# Nanobody variants against a Hyphomicrobiales DUF2019 protein

The surface covered by this nanobody was a patch of helices and connecting loops on a DUF2019 domain-containing protein from Hyphomicrobiales. It combined aliphatic and aromatic side chains with charged aspartates and arginines.

Target sequence: MKRAKLENMSVDQLVGRYAEVGVALEKAELMGEIGRVNRLFGQIIALERELRARGCDARLALFALYDHPSPQVRLNAAKATLGVASDAAKRVIQDIYDTESGPQALDGGMTLRFLENGVFKPD

Starting nanobody: EVQLVESGGGLVQPGGSLTLSCAASGFTFSLHLMAWYRQAPGKKRELVAFISSRGYTFYMDSVKGRFTISRDNAKNSVYLQMNSLRAEDTAVYYCAATNAISLTTSWGQGTLVTVSS

A model of the two together, with the target as the first chain:
């Protein structure tokens, strides 16, 4: 039986959970569930922190999600990998901005603007 | 049954070129991120490059500018063009396919690339 603590999870399990939380986040945003959105975003931040602590190879495992059918999952993974796979991550975000019509496209557009003008410097 | 079959490996002199090919079958190719990994003797397997189904590419710094990954979705194939080869590129090269939903990775059997004078 697997414990809920992130430090006991494998990289594959962390990436899988990251995708699941992203799908849930997309739905919570659509439904206007502000409290749930905040809690799910907190889970995304915690998962990203754990993957970053494990090193570059673990963060790069998120590249598997670049092809996920959920634009929220793709956006989360691309933003989390801007510091280690900058060109590929930017192209994922650009595609979301160009092809999606929801809040993920707006978030993607703002992310690209802040990268371009130097306000956001991913690590 | 999922199958990945690599070809194109061989012996080449430093500065030379090779094209590796990987033919895929038994799965929905358009749902998979394709990658090349390599494993040199005594070392762990390492990522070389990946290409998403939408064409987003990534290269490790050690090969960037020398290697080009590409895919042909109509032929269910992925390629690695390796130019300006160096002795440190000597390794068994593996094709890998990762499903973006299940996160299951399938591996080929590998093709040997030897770079020596």
């Amino acid at each position: 039986m697997k414990r809920a603590k992130l430090e006991n999870m494998s990289v594959d399990q962390l990436v899988g959970r990251y995708a699941e939380v992203g799908v849930a986040l997309e739905k919570a945003e659509l439904m206007g569930e502000i409290g749930r959105v905040n809690r799910l975003f907190g889970q995304i931040i915690a998962l990203e922190r754990e993957l970053r602590a494990r090193g570059c190879d673990a963060r790069l495992a998120l590249f598997a999600l670049y092809d996920h059918p959920s634009p929220q999952v793709r956006l989360n993974a691309a933003k989390a990998t801007l510091g280690v796979a900058s060109d590929a991550a930017k192209r994922v975000i650009q595609d979301i901005y160009d092809t999606e019509s929801g809040p993920q496209a707006l978030d993607g557009g703002m992310t690209l603007r802040f990268l371009e003008n130097g306000v956001f410097k991913p690590d | 049954e999922v199958q990945l079959v690599e070809s194109g490996g061989g012996l080449v002199q430093p500065g030379g070129s090779l094209t590796l090919s990987c033919a895929a079958s038994g799965f929905t190719f358009s749902l998979h991120l394709m990658a090349w990994y390599r494993q040199a003797p005594g070392k762990k397997r390492e990522l070389v490059a990946f290409i998403s189904s939408r064409g987003y590419t990534f290269y490790m710094d050690s090969v960037k500018g020398r290697f080009t990954i590409s895919r042909d979705n109509a032929k269910n194939s992925v390629y690695l063009q390796m130019n300006s080869l160096r002795a440190e590129d000597t390794a068994v090269y593996y094709c890998a396919a990762t499903n973006a939903i299940s996160l299951t990775t399938s591996w080929g059997q590998g093709t040997l690339v030897t770079v020596s004078s």

All structures and all effects on binding were computed, and none was measured. Each round applied one or more substitutions to the working design, the best variant up to that point. Residues are numbered sequentially along each chain, not by an antibody scheme.

## Round 1: S53→A

The binder's S53, in CDR2, hydrogen-bonded to target D67 through both backbone and side chain. With alanine there, predicted binding was stronger, and S53→A entered the working design.

A53 kept the backbone bond and rested against D67, while binder S52 and the backbone of binder R54 gained hydrogen bonds to the same aspartate. A small nonpolar side chain probably let the loop settle more closely around it.

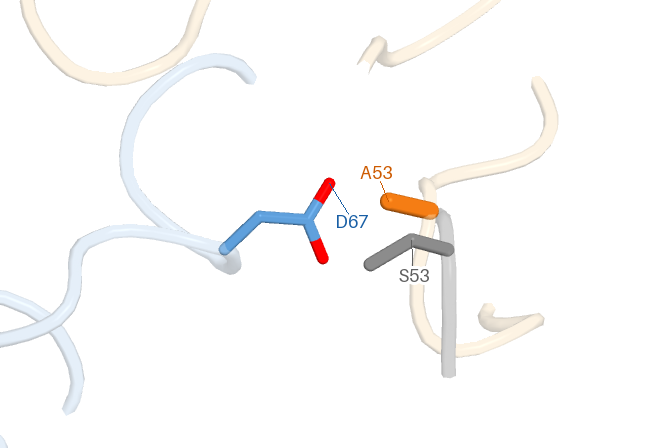
S53→A beside target D67, with the old side chain in gray, the new one in orange and target residues in blue. These views use one predicted model apiece and draw its polar contacts as dashes; a bond that most other predictions lack is treated as absent in the text.

## Round 2: F58→L

Leucine replaced CDR2 residue F58, whose ring lay against target L60 and A85. Predicted affinity was much lower, so phenylalanine stayed.

L58 touched target F63 instead of those partners. Although still hydrophobic, the shorter, branched side chain apparently could not span the patch as a flat ring did.

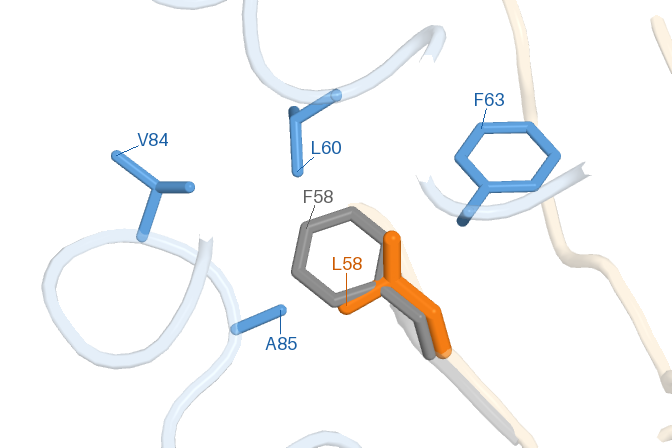
F58→L among target L60, F63, V84 and A85.

## Round 3: Y56→N

Y56 in CDR2 contacted target Y66, R91, V92 and D95, and hydrogen-bonded to D95. Asparagine was predicted to impair binding and was not kept.

N56 formed hydrogen bonds to target R91 and the backbone of A88, and binder M60 reached target L60. However, binder S52 and R54 lost their bonds to target D67. The new polar contacts seemed a poor exchange for the broad surface of tyrosine and a well-seated loop.

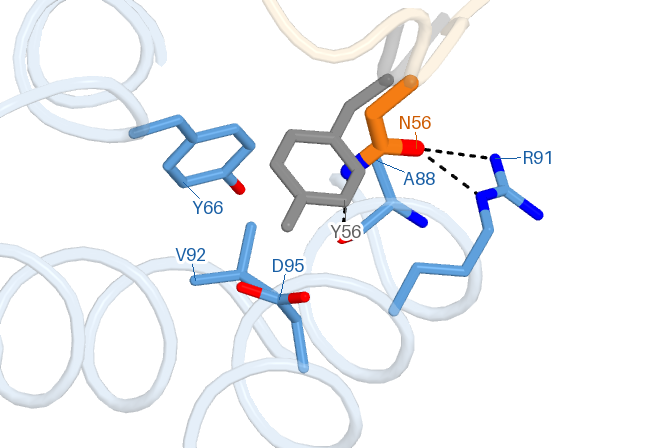
Y56→N with target Y66, A88, R91, V92 and D95.

## Round 4: R54→S

The binder's R54, in CDR2, made a backbone hydrogen bond to target D67 and lay against both D67 and R74, close to the latter's positive charge. Serine made predicted binding far weaker, and arginine was retained.

The variant could not be placed reliably on the target. Any relief of charge repulsion was apparently outweighed by losing the long arginine side chain.

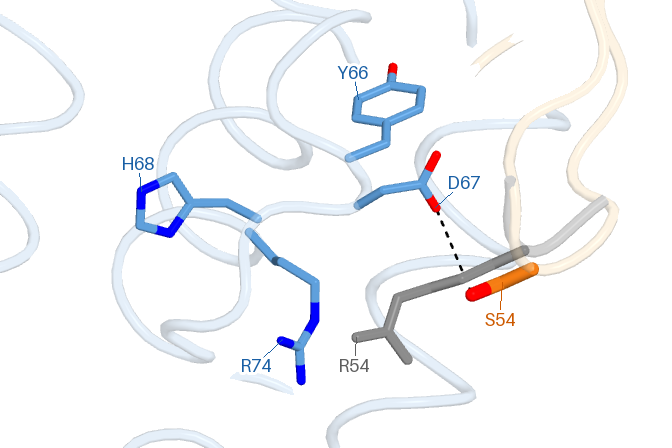
R54→S near target Y66, D67, H68 and R74.

## Round 5: L31→I and A53→S

L31 in CDR1 had no consistent target partner, while binder A53 sat against target D67 and bonded to it through the backbone. Together, the substitutions were predicted to be very damaging, and neither was kept.

I31 only grazed D67. S53 regained its side-chain bond, but binder S52 and R54 lost their bonds to D67, and binder L33 and T98 picked up target A64. Undoing round 1 plausibly contributed, although the share due to I31 was not isolated.

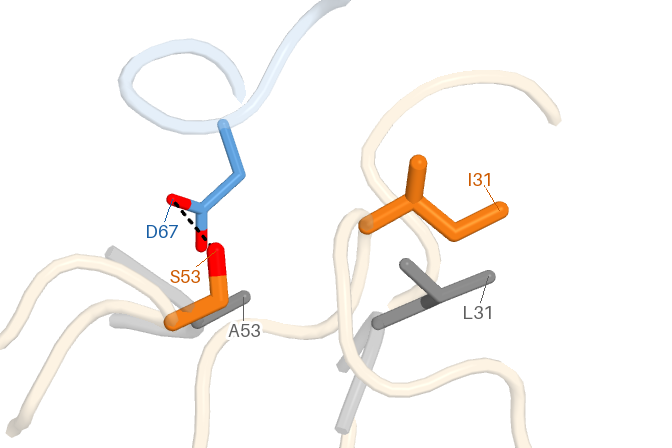
A53→S and L31→I shown with target D67.

## Round 6: L33→V

CDR1 residue L33, which leaned on target F63, was shortened to valine. Predicted affinity was lower, leaving the working design unchanged.

V33 still touched F63, and binder framework residue L47 gained a contact with target L60. The contacts did not explain the decline, though valine may have fitted the ring less snugly.

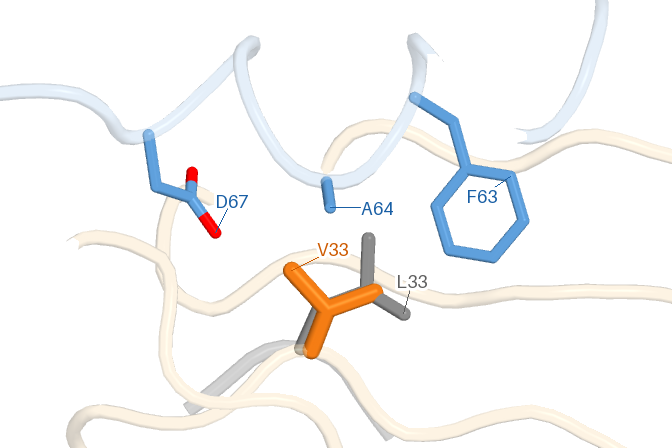
L33→V with target F63, A64 and D67.

## Round 7: R54→Q

Glutamine took the place of binder R54, the partner of target D67 and R74. This was predicted to impair binding severely and was discarded.

No dependable binding geometry emerged. Glutamine is polar and fairly long, so the result suggested a need for arginine's extra reach, its charge or its flat guanidinium group.

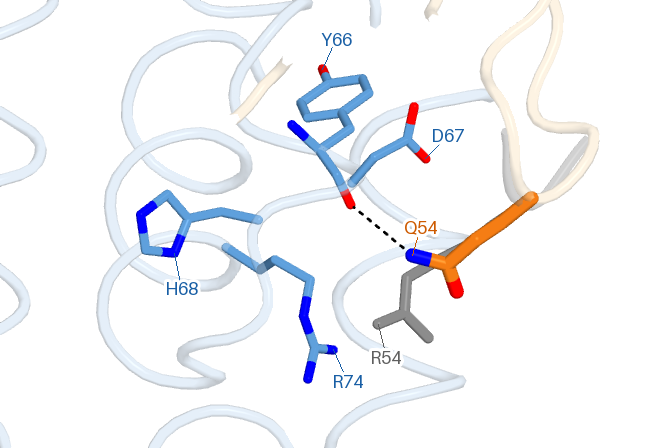
R54→Q beside target Y66, D67, H68 and R74.

## Round 8: R54→G

Glycine removed the binder side chain that lay along target D67 and R74. Predicted binding was much weaker, and R54 remained.

The modelled complex was too uncertain to interpret. Glycine could in principle still make the backbone bond to D67, so the side chain probably mattered, through its own contacts or by steadying the loop.

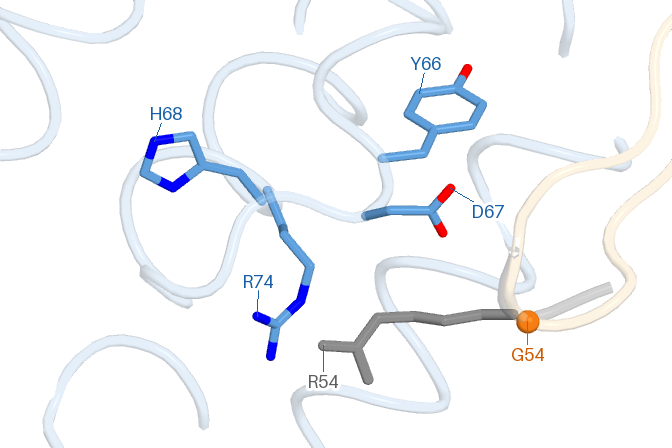
R54→G laid onto the earlier design's pose, with target Y66, D67, H68 and R74.

## Round 9: R54→Q and F58→Y

This round changed binder R54, next to target D67 and R74, along with binder F58, next to target L60 and A85. The pair had far lower predicted affinity and was set aside.

The nanobody's position on the target was unresolved. R54→Q alone had behaved similarly, so little could be inferred about the tyrosine.

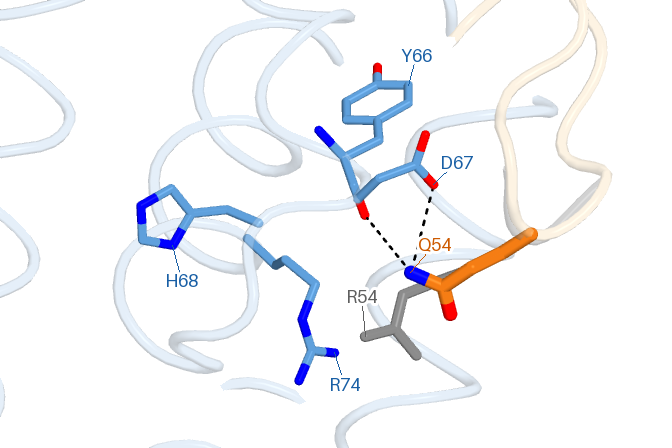
The R54→Q substitution with target Y66, D67, H68 and R74.

## Round 10: A53→H

Binder A53, nestled against target D67 with a backbone hydrogen bond, became histidine. Predicted binding was weaker, so alanine stayed.

H53 preserved those contacts and binder L33 gained target A64, but binder F50 parted from target Y66 and binder R54 no longer lay against D67. The larger ring probably disturbed the fit of its neighbours.

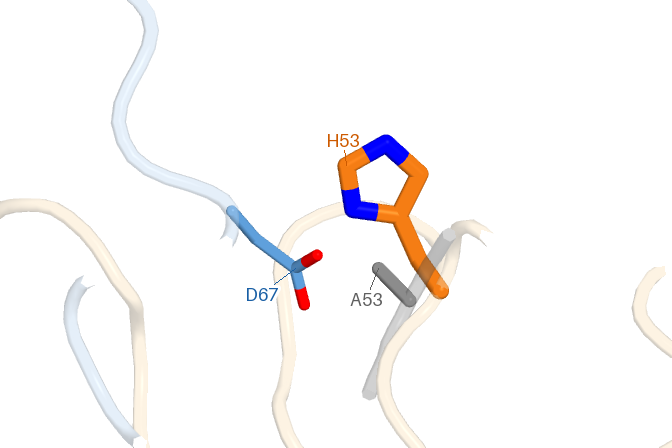
A53→H next to target D67.

## Round 11: S52→H and I101→L

S52 in CDR2 hydrogen-bonded to target D67, and I101 in CDR3 covered target P69. Replacing both was predicted to be highly damaging, and the working design stood.

No trustworthy arrangement of the complex was found. Histidine may have crowded the loop around D67, or leucine may have suited P69 poorly, but the effects could not be separated.

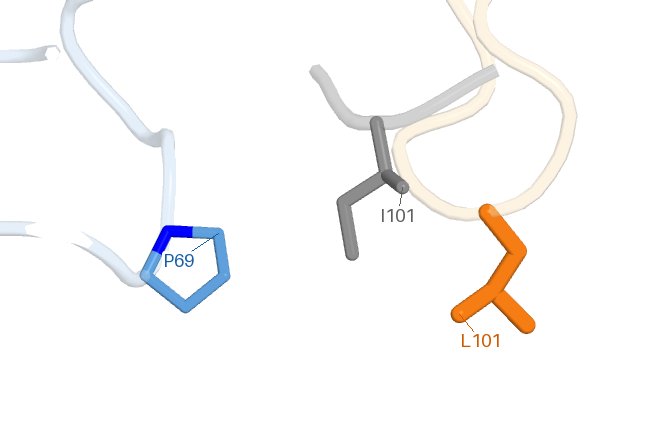
I101→L near target P69, with the variant laid onto the earlier design's pose.

## Round 12: F58→Y and L103→V

Binder F58 lay on target L60 and A85, while L103 in CDR3 touched target V15 and L65. The combination was predicted to improve binding, and both substitutions were carried forward.

Y58 kept the same partners. V103 contacted target V15 and G16, and binder T98 gained target A64. Because glycine leaves a helix surface open to close approach, the shorter valine may have let CDR3 sit nearer, although this round alone could credit neither substitution.

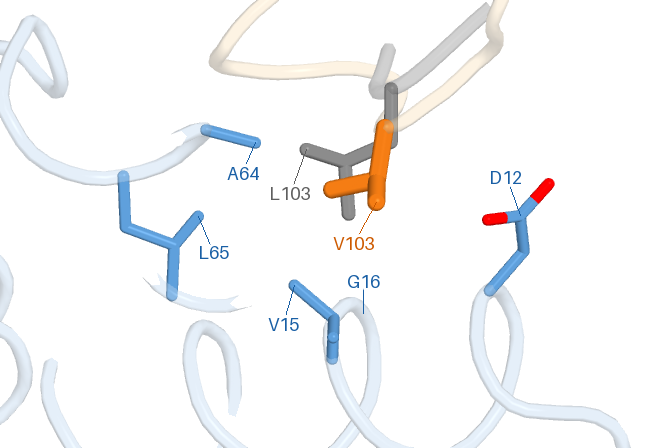
L103→V among target D12, V15, G16, A64 and L65.

## Round 13: R54→S

In the updated working design, R54 still met target D67 and R74 when it was exchanged for serine. Predicted affinity was again much lower, and the substitution was dropped.

As in round 4, the binding mode was uncertain. The changes at binder positions 58 and 103 had evidently not made the arginine dispensable.

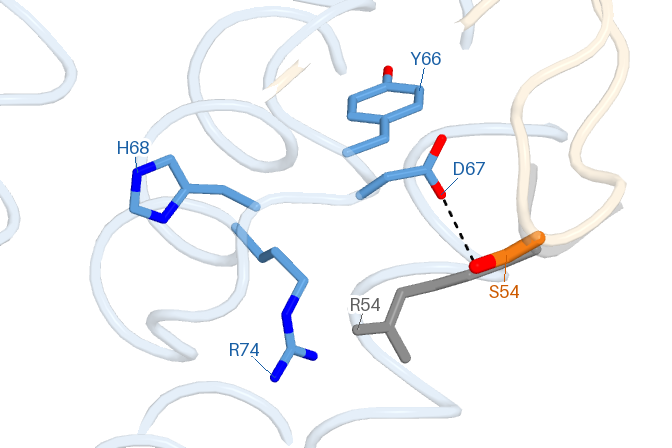
R54→S shown with target Y66, D67, H68 and R74.

## Round 14: T57→I

T57 in CDR2 made a backbone hydrogen bond to target R91. Isoleucine was predicted to be advantageous and joined the working design.

I57 made only glancing contact with target A88, and the bond to R91 was no longer seen, so the contacts did not account for the gain. Isoleucine keeps threonine's β-branching and may have supported the local backbone shape while adding nonpolar surface.

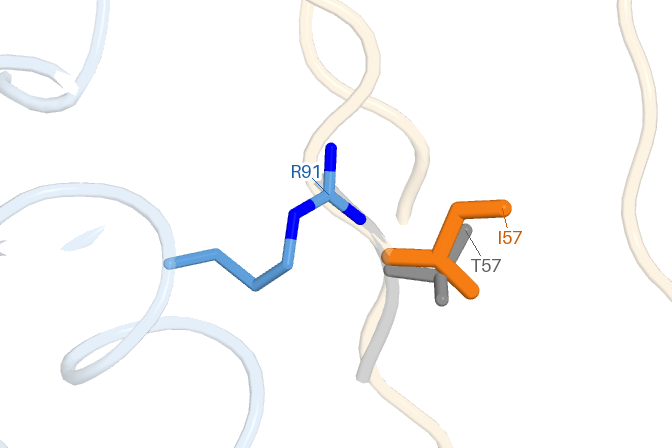
T57→I beside target R91.

## Round 15: Y58→I and T98→W

Binder Y58 rested on target L60 and A85, and T98 in CDR3 touched target A64. With isoleucine and tryptophan in their places, predicted binding was far weaker, and neither was adopted.

The variant had no well-defined placement. Losing the ring at position 58 echoed round 2, but a bulky tryptophan could also have crowded A64.

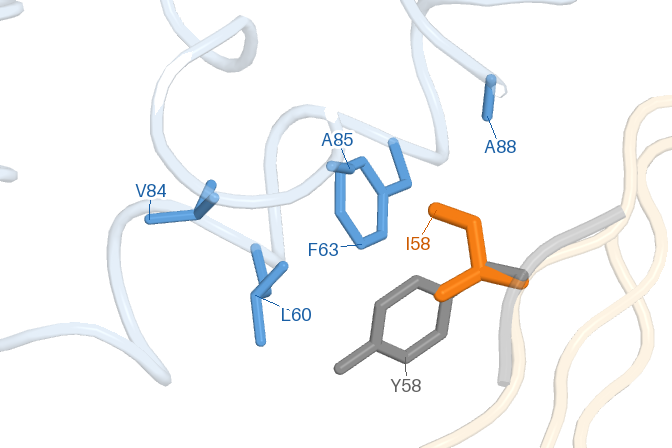
Y58→I with target L60, F63, V84, A85 and A88.

## Round 16: I101→N

Asparagine replaced binder I101, which sat over target P69. Predicted affinity was lower, and isoleucine was retained.

N101 still touched P69. A polar amide was probably a poorer match for the nonpolar proline ring, since burying it costs hydration without supplying a hydrogen-bond partner.

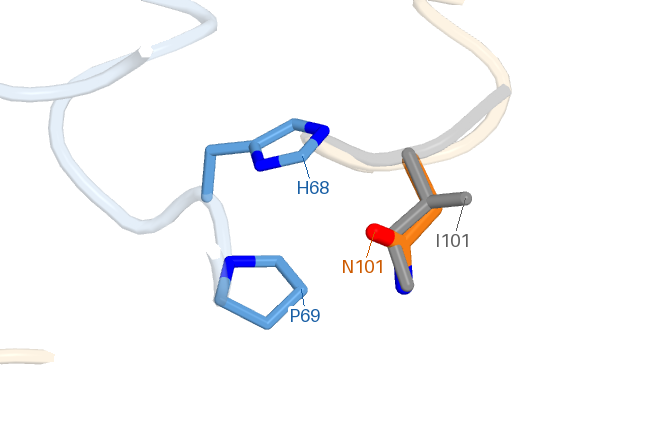
I101→N near target H68 and P69.

## Round 17: R54→D

Aspartate reversed the charge of binder R54, which lay against both target D67 and target R74. The substitution was predicted to impair binding greatly and was rejected.

The nanobody adopted a different pose, in which D54 had no persistent target contact. Any attraction to R74 was apparently insufficient: aspartate lacks arginine's reach and might also have been repelled by D67.

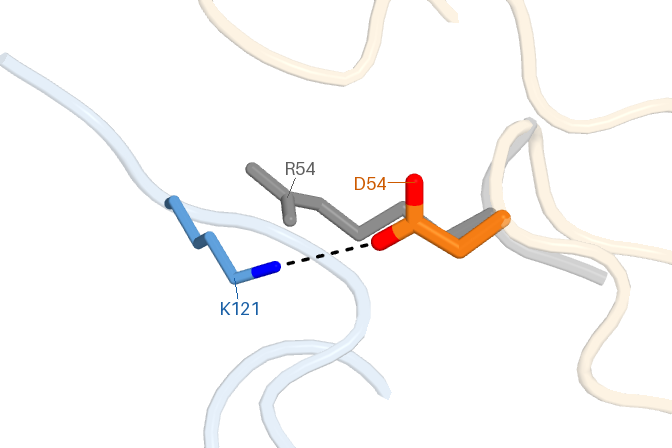
R54→D with target K121, the old binder laid onto the new pose.

## Round 18: Y58→F

This substitution removed the hydroxyl from binder Y58, whose ring contacted target L60 and A85. It was predicted to be tolerated, with binding about the same, and the working design kept tyrosine.

F58 had the same partners, suggesting that the ring mattered more than the hydroxyl. By inference, L103→V was the likelier source of the gain in round 12.

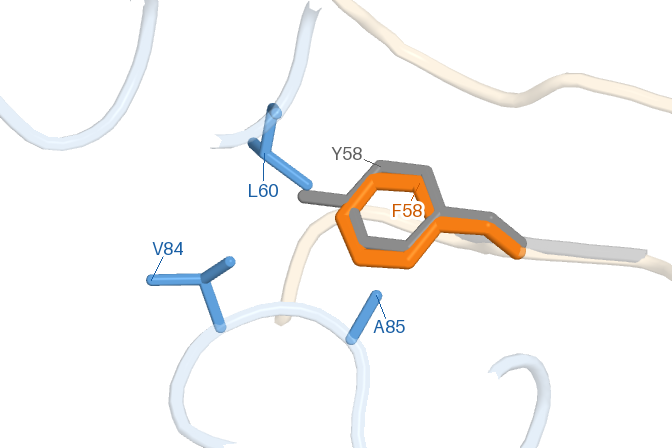
Y58→F among target L60, V84 and A85.

## The final design and what the target favored

The best design overall came from round 14 and carried S53→A, T57→I, F58→Y and L103→V. Its predicted binding was far stronger than that of the starting nanobody, and its interface was modelled with confidence.

Final nanobody: EVQLVESGGGLVQPGGSLTLSCAASGFTFSLHLMAWYRQAPGKKRELVAFISARGYIYYMDSVKGRFTISRDNAKNSVYLQMNSLRAEDTAVYYCAATNAISVTTSWGQGTLVTVSS

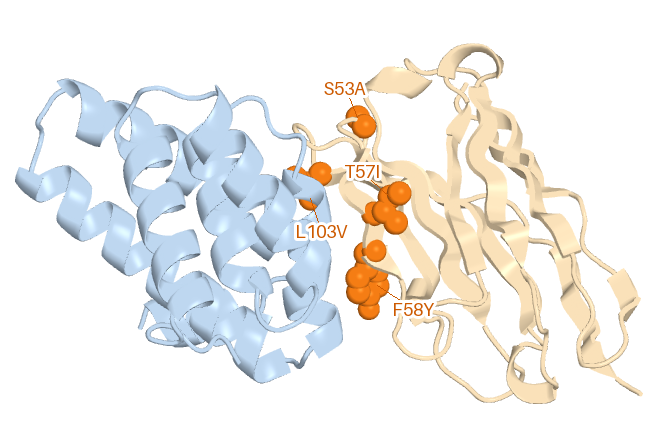
The whole final complex, with the target in pale blue, the binder in pale orange and side chains that differ from the start as orange spheres.

The predictions favored a CDR2 loop fitted closely around target D67, with a hydrogen-bonding serine at binder position 52, a small alanine at 53 and arginine at 54. They also favored aromatic rings on the binder: tyrosine at 56 against target Y66, R91, V92 and D95, and tyrosine or phenylalanine at 58 against target L60 and A85.

Around that core, aliphatic binder residues were preferred: L33 on target F63, I101 on target P69, probably V103 beside target V15 and G16, and I57 for reasons that remained unclear. The binder changes to avoid were a bulky histidine at 53, a shorter side chain at 33, a polar one at 101 and loss of the ring at 56 or 58. Above all, the predictions favored keeping binder R54: despite the like charge on target R74, every replacement tried made predicted binding far weaker.